# Reading the interface between a minibinder and a mosquito SH2 domain

Our target was the SH2 domain of the signal transducer and transcription activator (STAT) from Anopheles gambiae. The site was a largely hydrophobic surface spanning strands, helices and loops, with exposed backbone groups and a few charged side chains.

The target sequence: WVDNTIIGFIHKSTAEKYLAKCVPGTFLLRFTDSVLGGISIAWVHESNDGQRQVLHIQPFTAKDLVVRSLANRICDLGELTYLYPTIPKQEAFGRYTAPA

We began with a 76-residue minibinder, two helices joined by a loop: HPSLKELREELRIRKANLRMARRVLRMEKRIYAKHPIKDYEQDVKEYLADSERDINRIKRRIKRLERRVRRAAAAQ

Modelled complex:
């Protein structure tokens, strides 16, 4: 991928392409190169009228993930259900979360 | 225009983020071992390679600016 397309829209469009046929709540991790960028989550949201769209959660930096791990943050987000393509969230990340 | 101090701080932050990205990629490889997603892995690898390229560009800019600062100090 070239510099402009990797930093910008093409990473979003690649995530949207992968998620286009997925059920709501399906998510994937994407990497961003914003000024203090890190890891973002792209996921399928379904609005009240049944329209589906891919949303992108504000990126987590390395500093953010020291405070609360990525796996714990994913589990906190109740609207996330499956890691792309169809892996239940708990199967994918459950072993990496801290017990309550 | 960023100062030498600002470039060094940006480099430190970008290196830390790249190390974190690599750790997440290793975790994802374990999760996806049963369900390989070839195109997704390639896109991630290309992003990491471009991130390394950006880091190297900043390192070179820092070196050039350091030489300019030393040369200016020696001349004055």
């Amino acid at each position: 991928w070239v510099d402009n397309t990797i930093i910008g829209f093409i990473h979003k469009s690649t995530a949207e392409k992968y998620l286009a046929k997925c059920v709501p709540g399906t998510f994937l991790l994407r990497f961003t190169d914003s000024v203090l960028g890190g890891i973002s989550i792209a996921w399928v949201h379904e609005s009240n009228d049944g329209q589906r769209q891919v949303l992108h959660i504000q990126p987590f930096t390395a500093k953010d993930l020291v405070v609360r791990s990525l796996a714990n943050r994913i589990c906190d987000l109740g609207e996330l259900t499956y890691l792309y393509p169809t892996i239940p969230k708990q199967e994918a990340f459950g072993r990496y979360t801290a017990p309550a | 225009h960023p100062s030498l101090k600002e470039l060094r701080e940006e480099l430190r932050i970008r290196k830390a983020n790249l190390r974190m990205a690599r750790r997440v990629l290793r975790m994802e490889k374990r999760i996806y071992a049963k369900h390989p997603i070839k195109d997704y892995e390639q896109d991630v690898k290309e992003y990491l390679a471009d991130s390394e390229r950006d880091i190297n560009r900043i390192k070179r800019r820092i070196k050039r600016l350091e030489r300019r600062v030393r040369r200016a100090a020696a001349a004055q």

None of the binders you will meet was made or tested, and their structures and binding effects were all computed. In each trial, a script made one or two swaps in the best design so far, which I will call the parent. Swapped residues always belong to the binder.

## The first helix and the connecting loop

Trial 1 combined Val24 to Ala with Asp43 to Arg. Val24, on the first helix, rested against the target's Ile39 and Leu70, while Asp43, on the second, hydrogen-bonded to the target's Tyr18. When these swaps entered the parent, predicted binding declined. The variant could not be placed reliably. Lost hydrophobic bulk or a lost hydrogen bond could have been responsible.

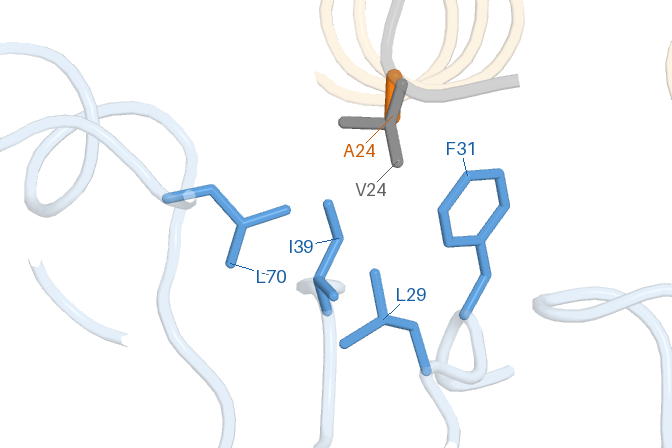
Val24 to Ala, with the old side chain gray, the new one orange, and target Leu29, Phe31, Ile39 and Leu70 blue. Dashes in these pictures mark polar contacts in a single prediction; the text follows the consensus of the predictions, so the two can differ.

Trial 2 changed Val24 to Thr, at that same contact with target Ile39 and Leu70. The prediction for this binder was that it bound no differently. Its pose was uncertain, but threonine has roughly valine's branched shape, which may have been enough.

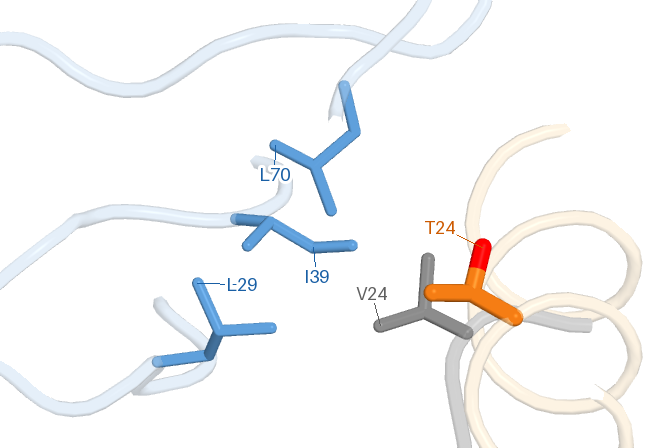
Val24 to Thr, laid onto the parent's pose beside target Leu29, Ile39 and Leu70.

Trial 3 changed Tyr40 to Phe in the loop. The tyrosine lay against target Tyr18, bonded to it through its own backbone, and also hydrogen-bonded to the backbone of target Leu29. What the swap did to predicted binding was essentially nothing. With no dependable structure, we could only infer that the hydroxyl was dispensable.

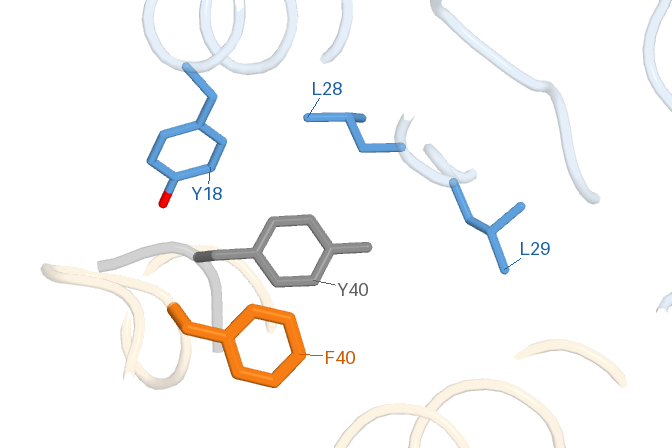
Tyr40 to Phe, near target Tyr18, Leu28 and Leu29.

Trial 4 paired Met20 to Ser with Met27 to Trp, both on the first helix. Met20 sat among target Ile39, Thr61, Ala62 and Leu65, and Met27 met target Phe93 and Tyr96. For the modelled complex, this was an affinity-reducing change. No clear pose emerged. Serine may have left a hydrophobic patch uncovered, or tryptophan may have crowded the aromatic rings.

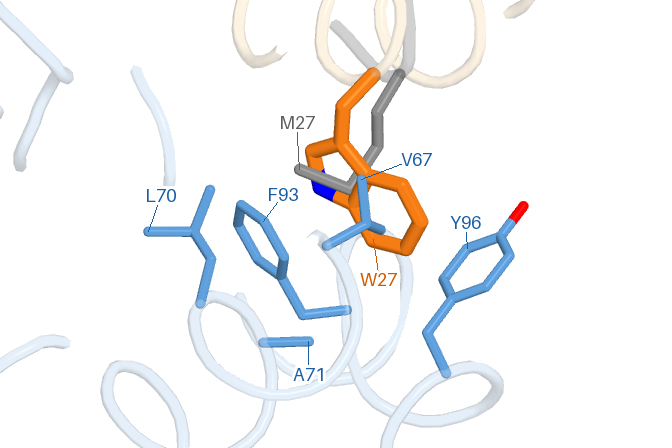
Met27 to Trp, near target Val67, Leu70, Phe93 and Tyr96.

Trial 5 made Ile13 to Leu on the first helix and His35 to Trp in the loop. The old residues touched target Leu36 and Ile87, respectively. The pair left the binder's predicted hold as it was. The placement was unreliable, though both replacements could plausibly have kept a nonpolar contact. Our parent was still the starting design.

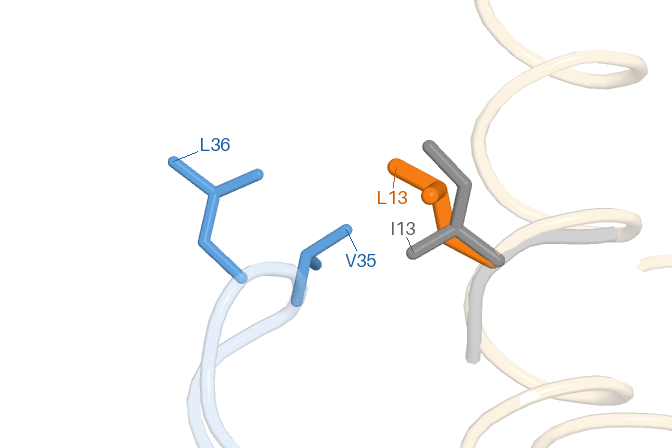
Ile13 to Leu, beside target Val35 and Leu36.

## Around the target's Tyr18 and Phe31

Trial 6 combined Asp39 to Glu with Arg53 to Ala. Asp39, in the loop, leaned on target Tyr18 and bonded to it through its own backbone. Arg53, on the second helix, had no consistent partner on the target. With these swaps introduced, predicted binding improved, and both were carried forward.

Glu39 still touched target Tyr18, and now made a backbone hydrogen bond to target Thr5 and a hydrogen bond to target Tyr84. Ala53 found no regular contact. Elsewhere, binder Arg14 lost its salt bridge to target Asp33, and binder Asp43 its bond to target Tyr18. Glutamate's longer reach may have helped, but so may alanine's preference for helices.

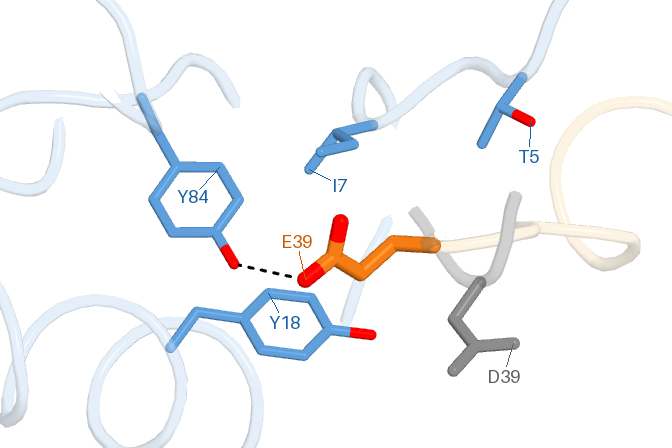
Asp39 to Glu, among target Thr5, Ile7, Tyr18 and Tyr84.

Trial 7 changed Leu25 to Tyr, where the first helix touched target Ile6. The computed verdict was that the binder bound about as well as before. The tyrosine only grazed target Phe31, and binder Asp43 regained its bond to target Tyr18. The larger ring apparently found little useful surface.

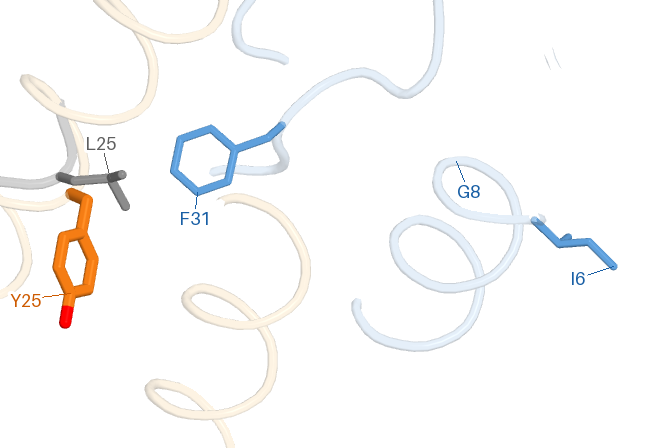
Leu25 to Tyr, near target Ile6, Gly8 and Phe31.

Trial 8 made Met20 to Trp and Ile31 to Pro on the first helix. Met20 touched target Gly38, Ile39, Thr61, Ala62 and Leu65, while Ile31 met target Ala92, Phe93 and Tyr96. What this did to predicted binding was next to nothing. Yet the binder sat differently, with Trp20 just brushing target Phe31 and Pro31 making no lasting contact. The contacts did not explain the tie, and the parent stayed.

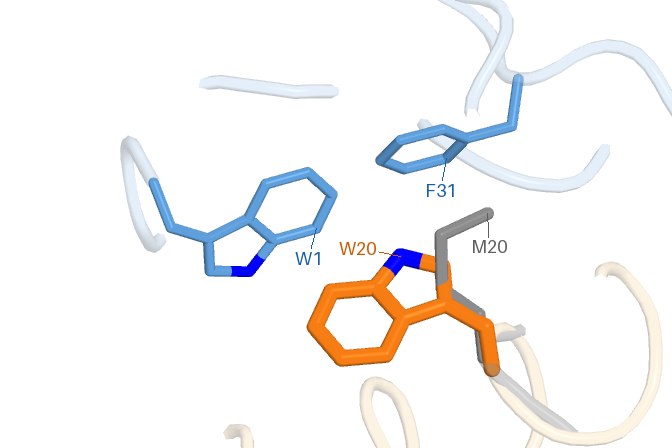
Met20 to Trp, with the parent laid onto the new pose, near target Trp1 and Phe31.

Trial 9 changed His35 to Tyr and Glu39 back to Asp. His35 touched target Ile87 and hydrogen-bonded to target Glu91, while Glu39 engaged target Thr5, Tyr18 and Tyr84. In the complex, the pair was predicted to reduce affinity. There was no trustworthy pose. Shortening the acid may have cost its bond to target Tyr84, although replacing the histidine could also have mattered.

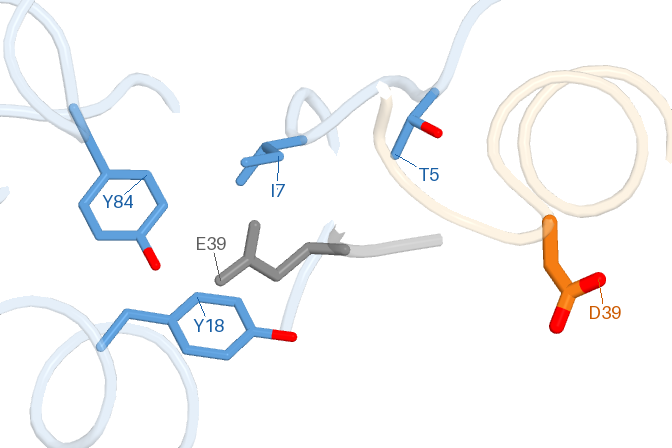
Glu39 to Asp, laid onto the parent's pose among target Thr5, Ile7, Tyr18 and Tyr84.

Trial 10 paired Ala21 to Leu with His35 to Met. Ala21, on the first helix, lay against target Phe31, and His35 had its contacts with target Ile87 and Glu91. These swaps left the modelled hold looser. The variant's position was unresolved, so either crowding at target Phe31 or loss of the histidine's hydrogen bond remained plausible.

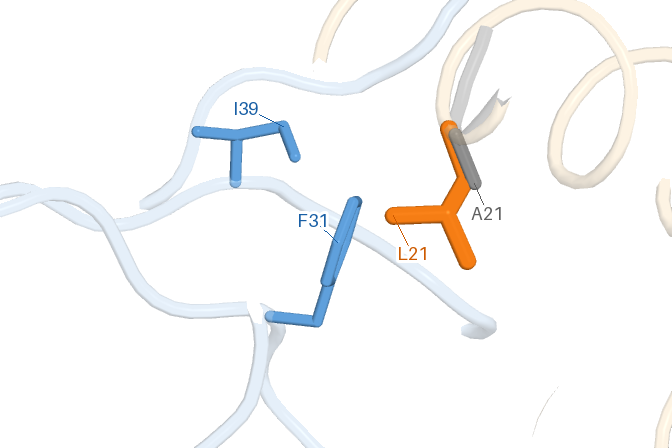
Ala21 to Leu, laid onto the parent's pose beside target Phe31 and Ile39.

Trial 11 changed Leu25 to Val, again at the contact with target Ile6. When this swap went into the parent, predicted binding improved greatly, and the variant became the new parent.

Val25 settled against target Phe31, and the binder shifted. Binder Ile37 gained contact with target Ile87, and binder Tyr40 and Val44 with target Pro85, while binder Glu39 stopped leaning on target Tyr18. Recall that tyrosine here had made little difference. The likely lesson was that a compact side chain allowed a better seating than either larger one, with effects reaching well beyond the swap.

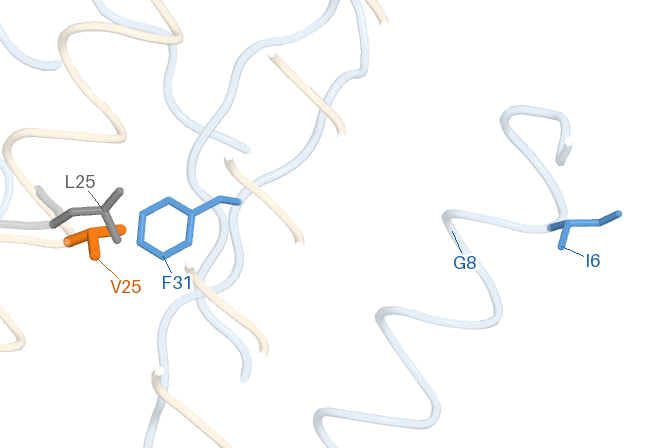
Leu25 to Val, near target Ile6, Gly8 and Phe31.

## The target's loops and acidic side chains

Trial 12 changed Asn17 to Met on the first helix. The asparagine touched target Gly37 and hydrogen-bonded to the backbone of target Ala62. The prediction here was a binder that bound worse. Met17 lay against target Gly37 and Gly38. Binder Met27 and Ile31 picked up target Val67 and Leu83, respectively, while binder Ile58 lost target Phe31. Methionine cannot replace an amide's hydrogen bonding, and the added packing probably failed to compensate.

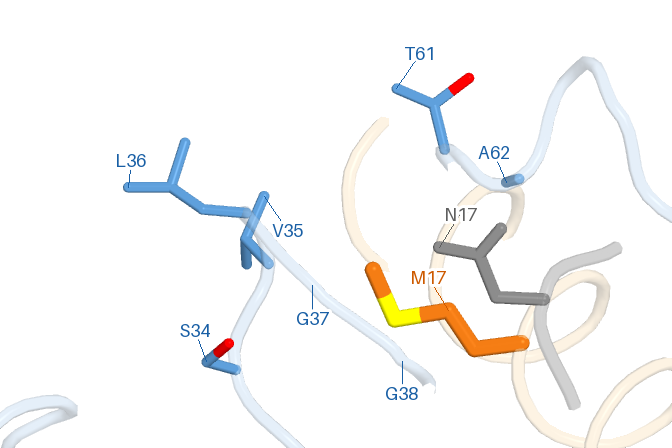
Asn17 to Met, near target Leu36, Gly37, Gly38, Thr61 and Ala62.

Trial 13 made Ile58 to Val and Arg61 to Leu on the second helix. Ile58 covered target Phe31, Thr32 and Asp33, and Arg61 formed a salt bridge with that aspartate. The effect on computed binding was essentially nil. Val58 and Leu61 only skimmed target Thr32 and Asp33, respectively, while binder Asn17 gained a bond to the backbone of target Gly37. That gain may have offset the losses, or the lost contacts may have contributed little.

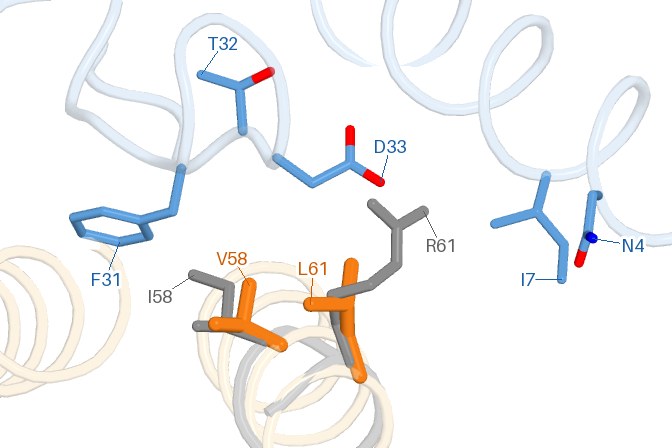
Ile58 to Val and Arg61 to Leu, near target Phe31, Thr32 and Asp33.

Trial 14 changed Arg57 to Lys, where the second helix scarcely reached target Asp33. For the modelled complex, the swap was affinity-neutral. Lys57 had no persistent contact, and binder Arg61 lost its packing against target Asp33. Keeping the charge at a marginal position probably changed little of importance.

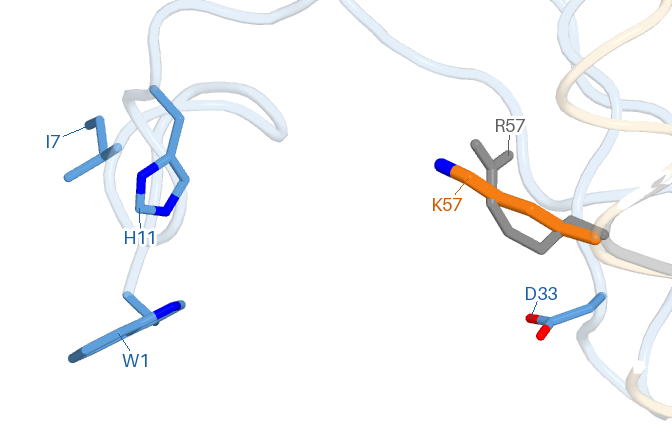
Arg57 to Lys, with target Trp1, Ile7, His11 and Asp33.

Trial 15 combined His35 to Glu with Arg61 to Asn. His35 rested on target Ile87 and Glu91, and Arg61 had its salt bridge to target Asp33. The swaps left the expected grip about the same.

Glu35 kept touching target Ile87 but put a negative charge near target Glu91, and Asn61 hydrogen-bonded to target Asp33. Binder Tyr40 gained target Thr86, binder Arg57 bonded to the backbone of target Phe31, and binder Ile31 lost target Tyr96. Gains and penalties may have cancelled.

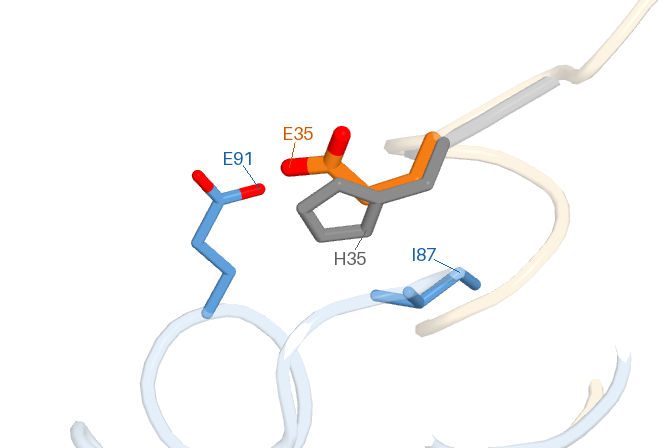
His35 to Glu, beside target Ile87 and Glu91.

## Along the target's strand from Leu28 to Thr32

Trial 16 made Glu28 to Leu on the first helix and Ser51 to Asn on the second. Glu28 lay against target Leu29, and Ser51 against target Phe31. When the pair was introduced, predicted binding improved, and both swaps passed into the parent.

Binder Leu28 contacted target Leu29, Phe31 and Leu83. Asn51 stayed on target Phe31, and binder Asn17 gained a bond to the backbone of target Gly37. Replacing a charge with a hydrocarbon in such oily surroundings was an appealing explanation, but neither swap was tried alone.

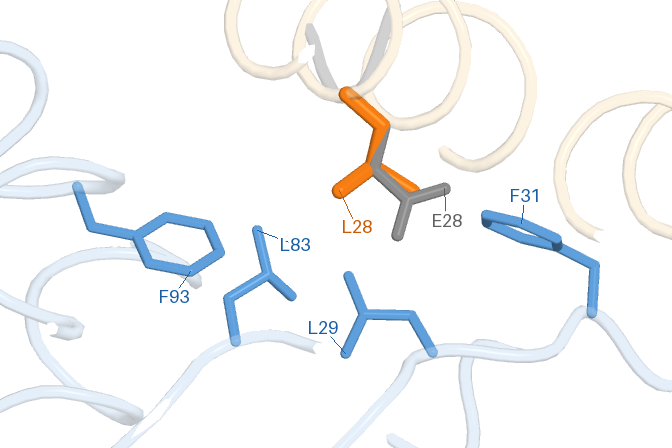
Glu28 to Leu, among target Leu29, Phe31, Leu83 and Phe93.

Trial 17 changed Asp50 to Gln on the second helix, where the aspartate touched and hydrogen-bonded to target Tyr18. This binder was predicted to bind no differently. Gln50 touched target Thr14 instead, binder Tyr40 gained target Thr86, and binder Asp54 lost its bond to the backbone of target Phe31. The new packing may have balanced the lost hydrogen bonds.

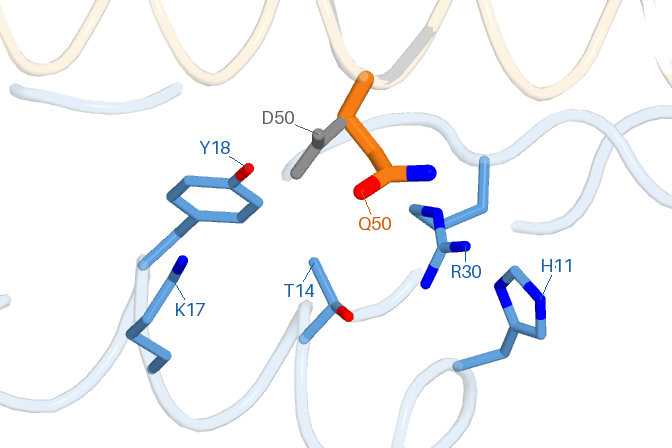
Asp50 to Gln, near target Thr14, Lys17, Tyr18 and Arg30.

Trial 18 changed Asp54 to Ser, a turn further along. The aspartate formed a salt bridge with target Arg30, touched target Phe31 and bonded to its backbone. What the swap did to predicted binding was negligible. Ser54 kept only the packing against target Phe31. Perhaps the polar contacts had barely repaid the cost of taking a charge out of water.

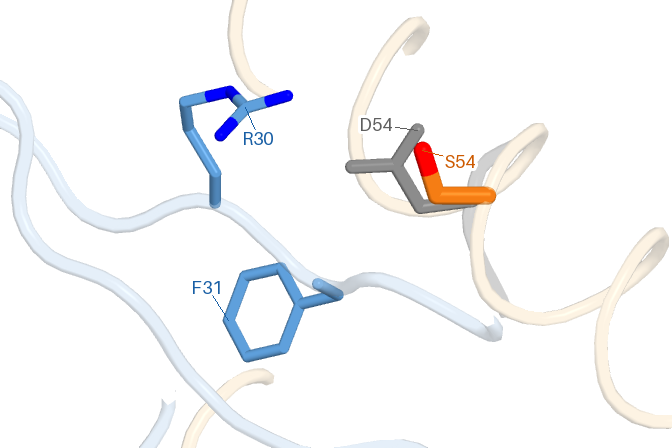
Asp54 to Ser, beside target Arg30 and Phe31.

## The whole interface

The best design came from trial 16 and was predicted to bind far better than the start, with a confidently modelled interface. It carried Leu25 to Val, Glu28 to Leu, Asp39 to Glu, Ser51 to Asn and Arg53 to Ala.

Its sequence: HPSLKELREELRIRKANLRMARRVVRMLKRIYAKHPIKEYEQDVKEYLADNEADINRIKRRIKRLERRVRRAAAAQ

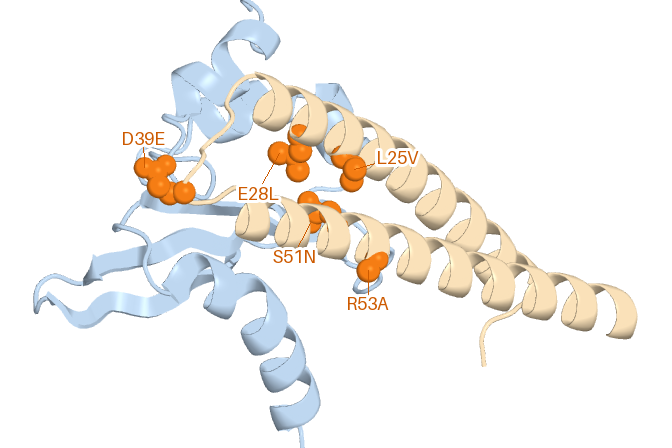
The final complex, with the target pale blue, the binder pale orange, and side chains that differ from the start as orange spheres.

So what did this target want? The predictions favored a closely fitted hydrophobic face on the first helix. Binder Ala21, Val24, Val25 and Leu28 gathered around target Phe31. Binder Met20 covered target Ile39 and Leu65, while binder Met27 and Ile31 met target Phe93 and Tyr96. The clearest single preference was for compact valine at binder position 25.

They also favored asparagine over methionine at binder position 17, facing exposed target backbone. Binder Tyr32 and Tyr47 combined ring packing with hydrogen bonds to backbone, though neither was varied. Glutamate looked preferable to aspartate at binder position 39, but only in paired swaps, and it lay outside the final interface. The second helix was more forgiving, with positions 50, 54, 57, 58 and 61 tolerating the replacements tried.

The predictions argued against trading hydrogen bonding for bulk at binder position 17. More tentatively, because those swaps came in pairs, they discouraged very small side chains at binder positions 20 and 24, larger ones at 21 and 27, and a charge at 28, amid the target's hydrophobic residues.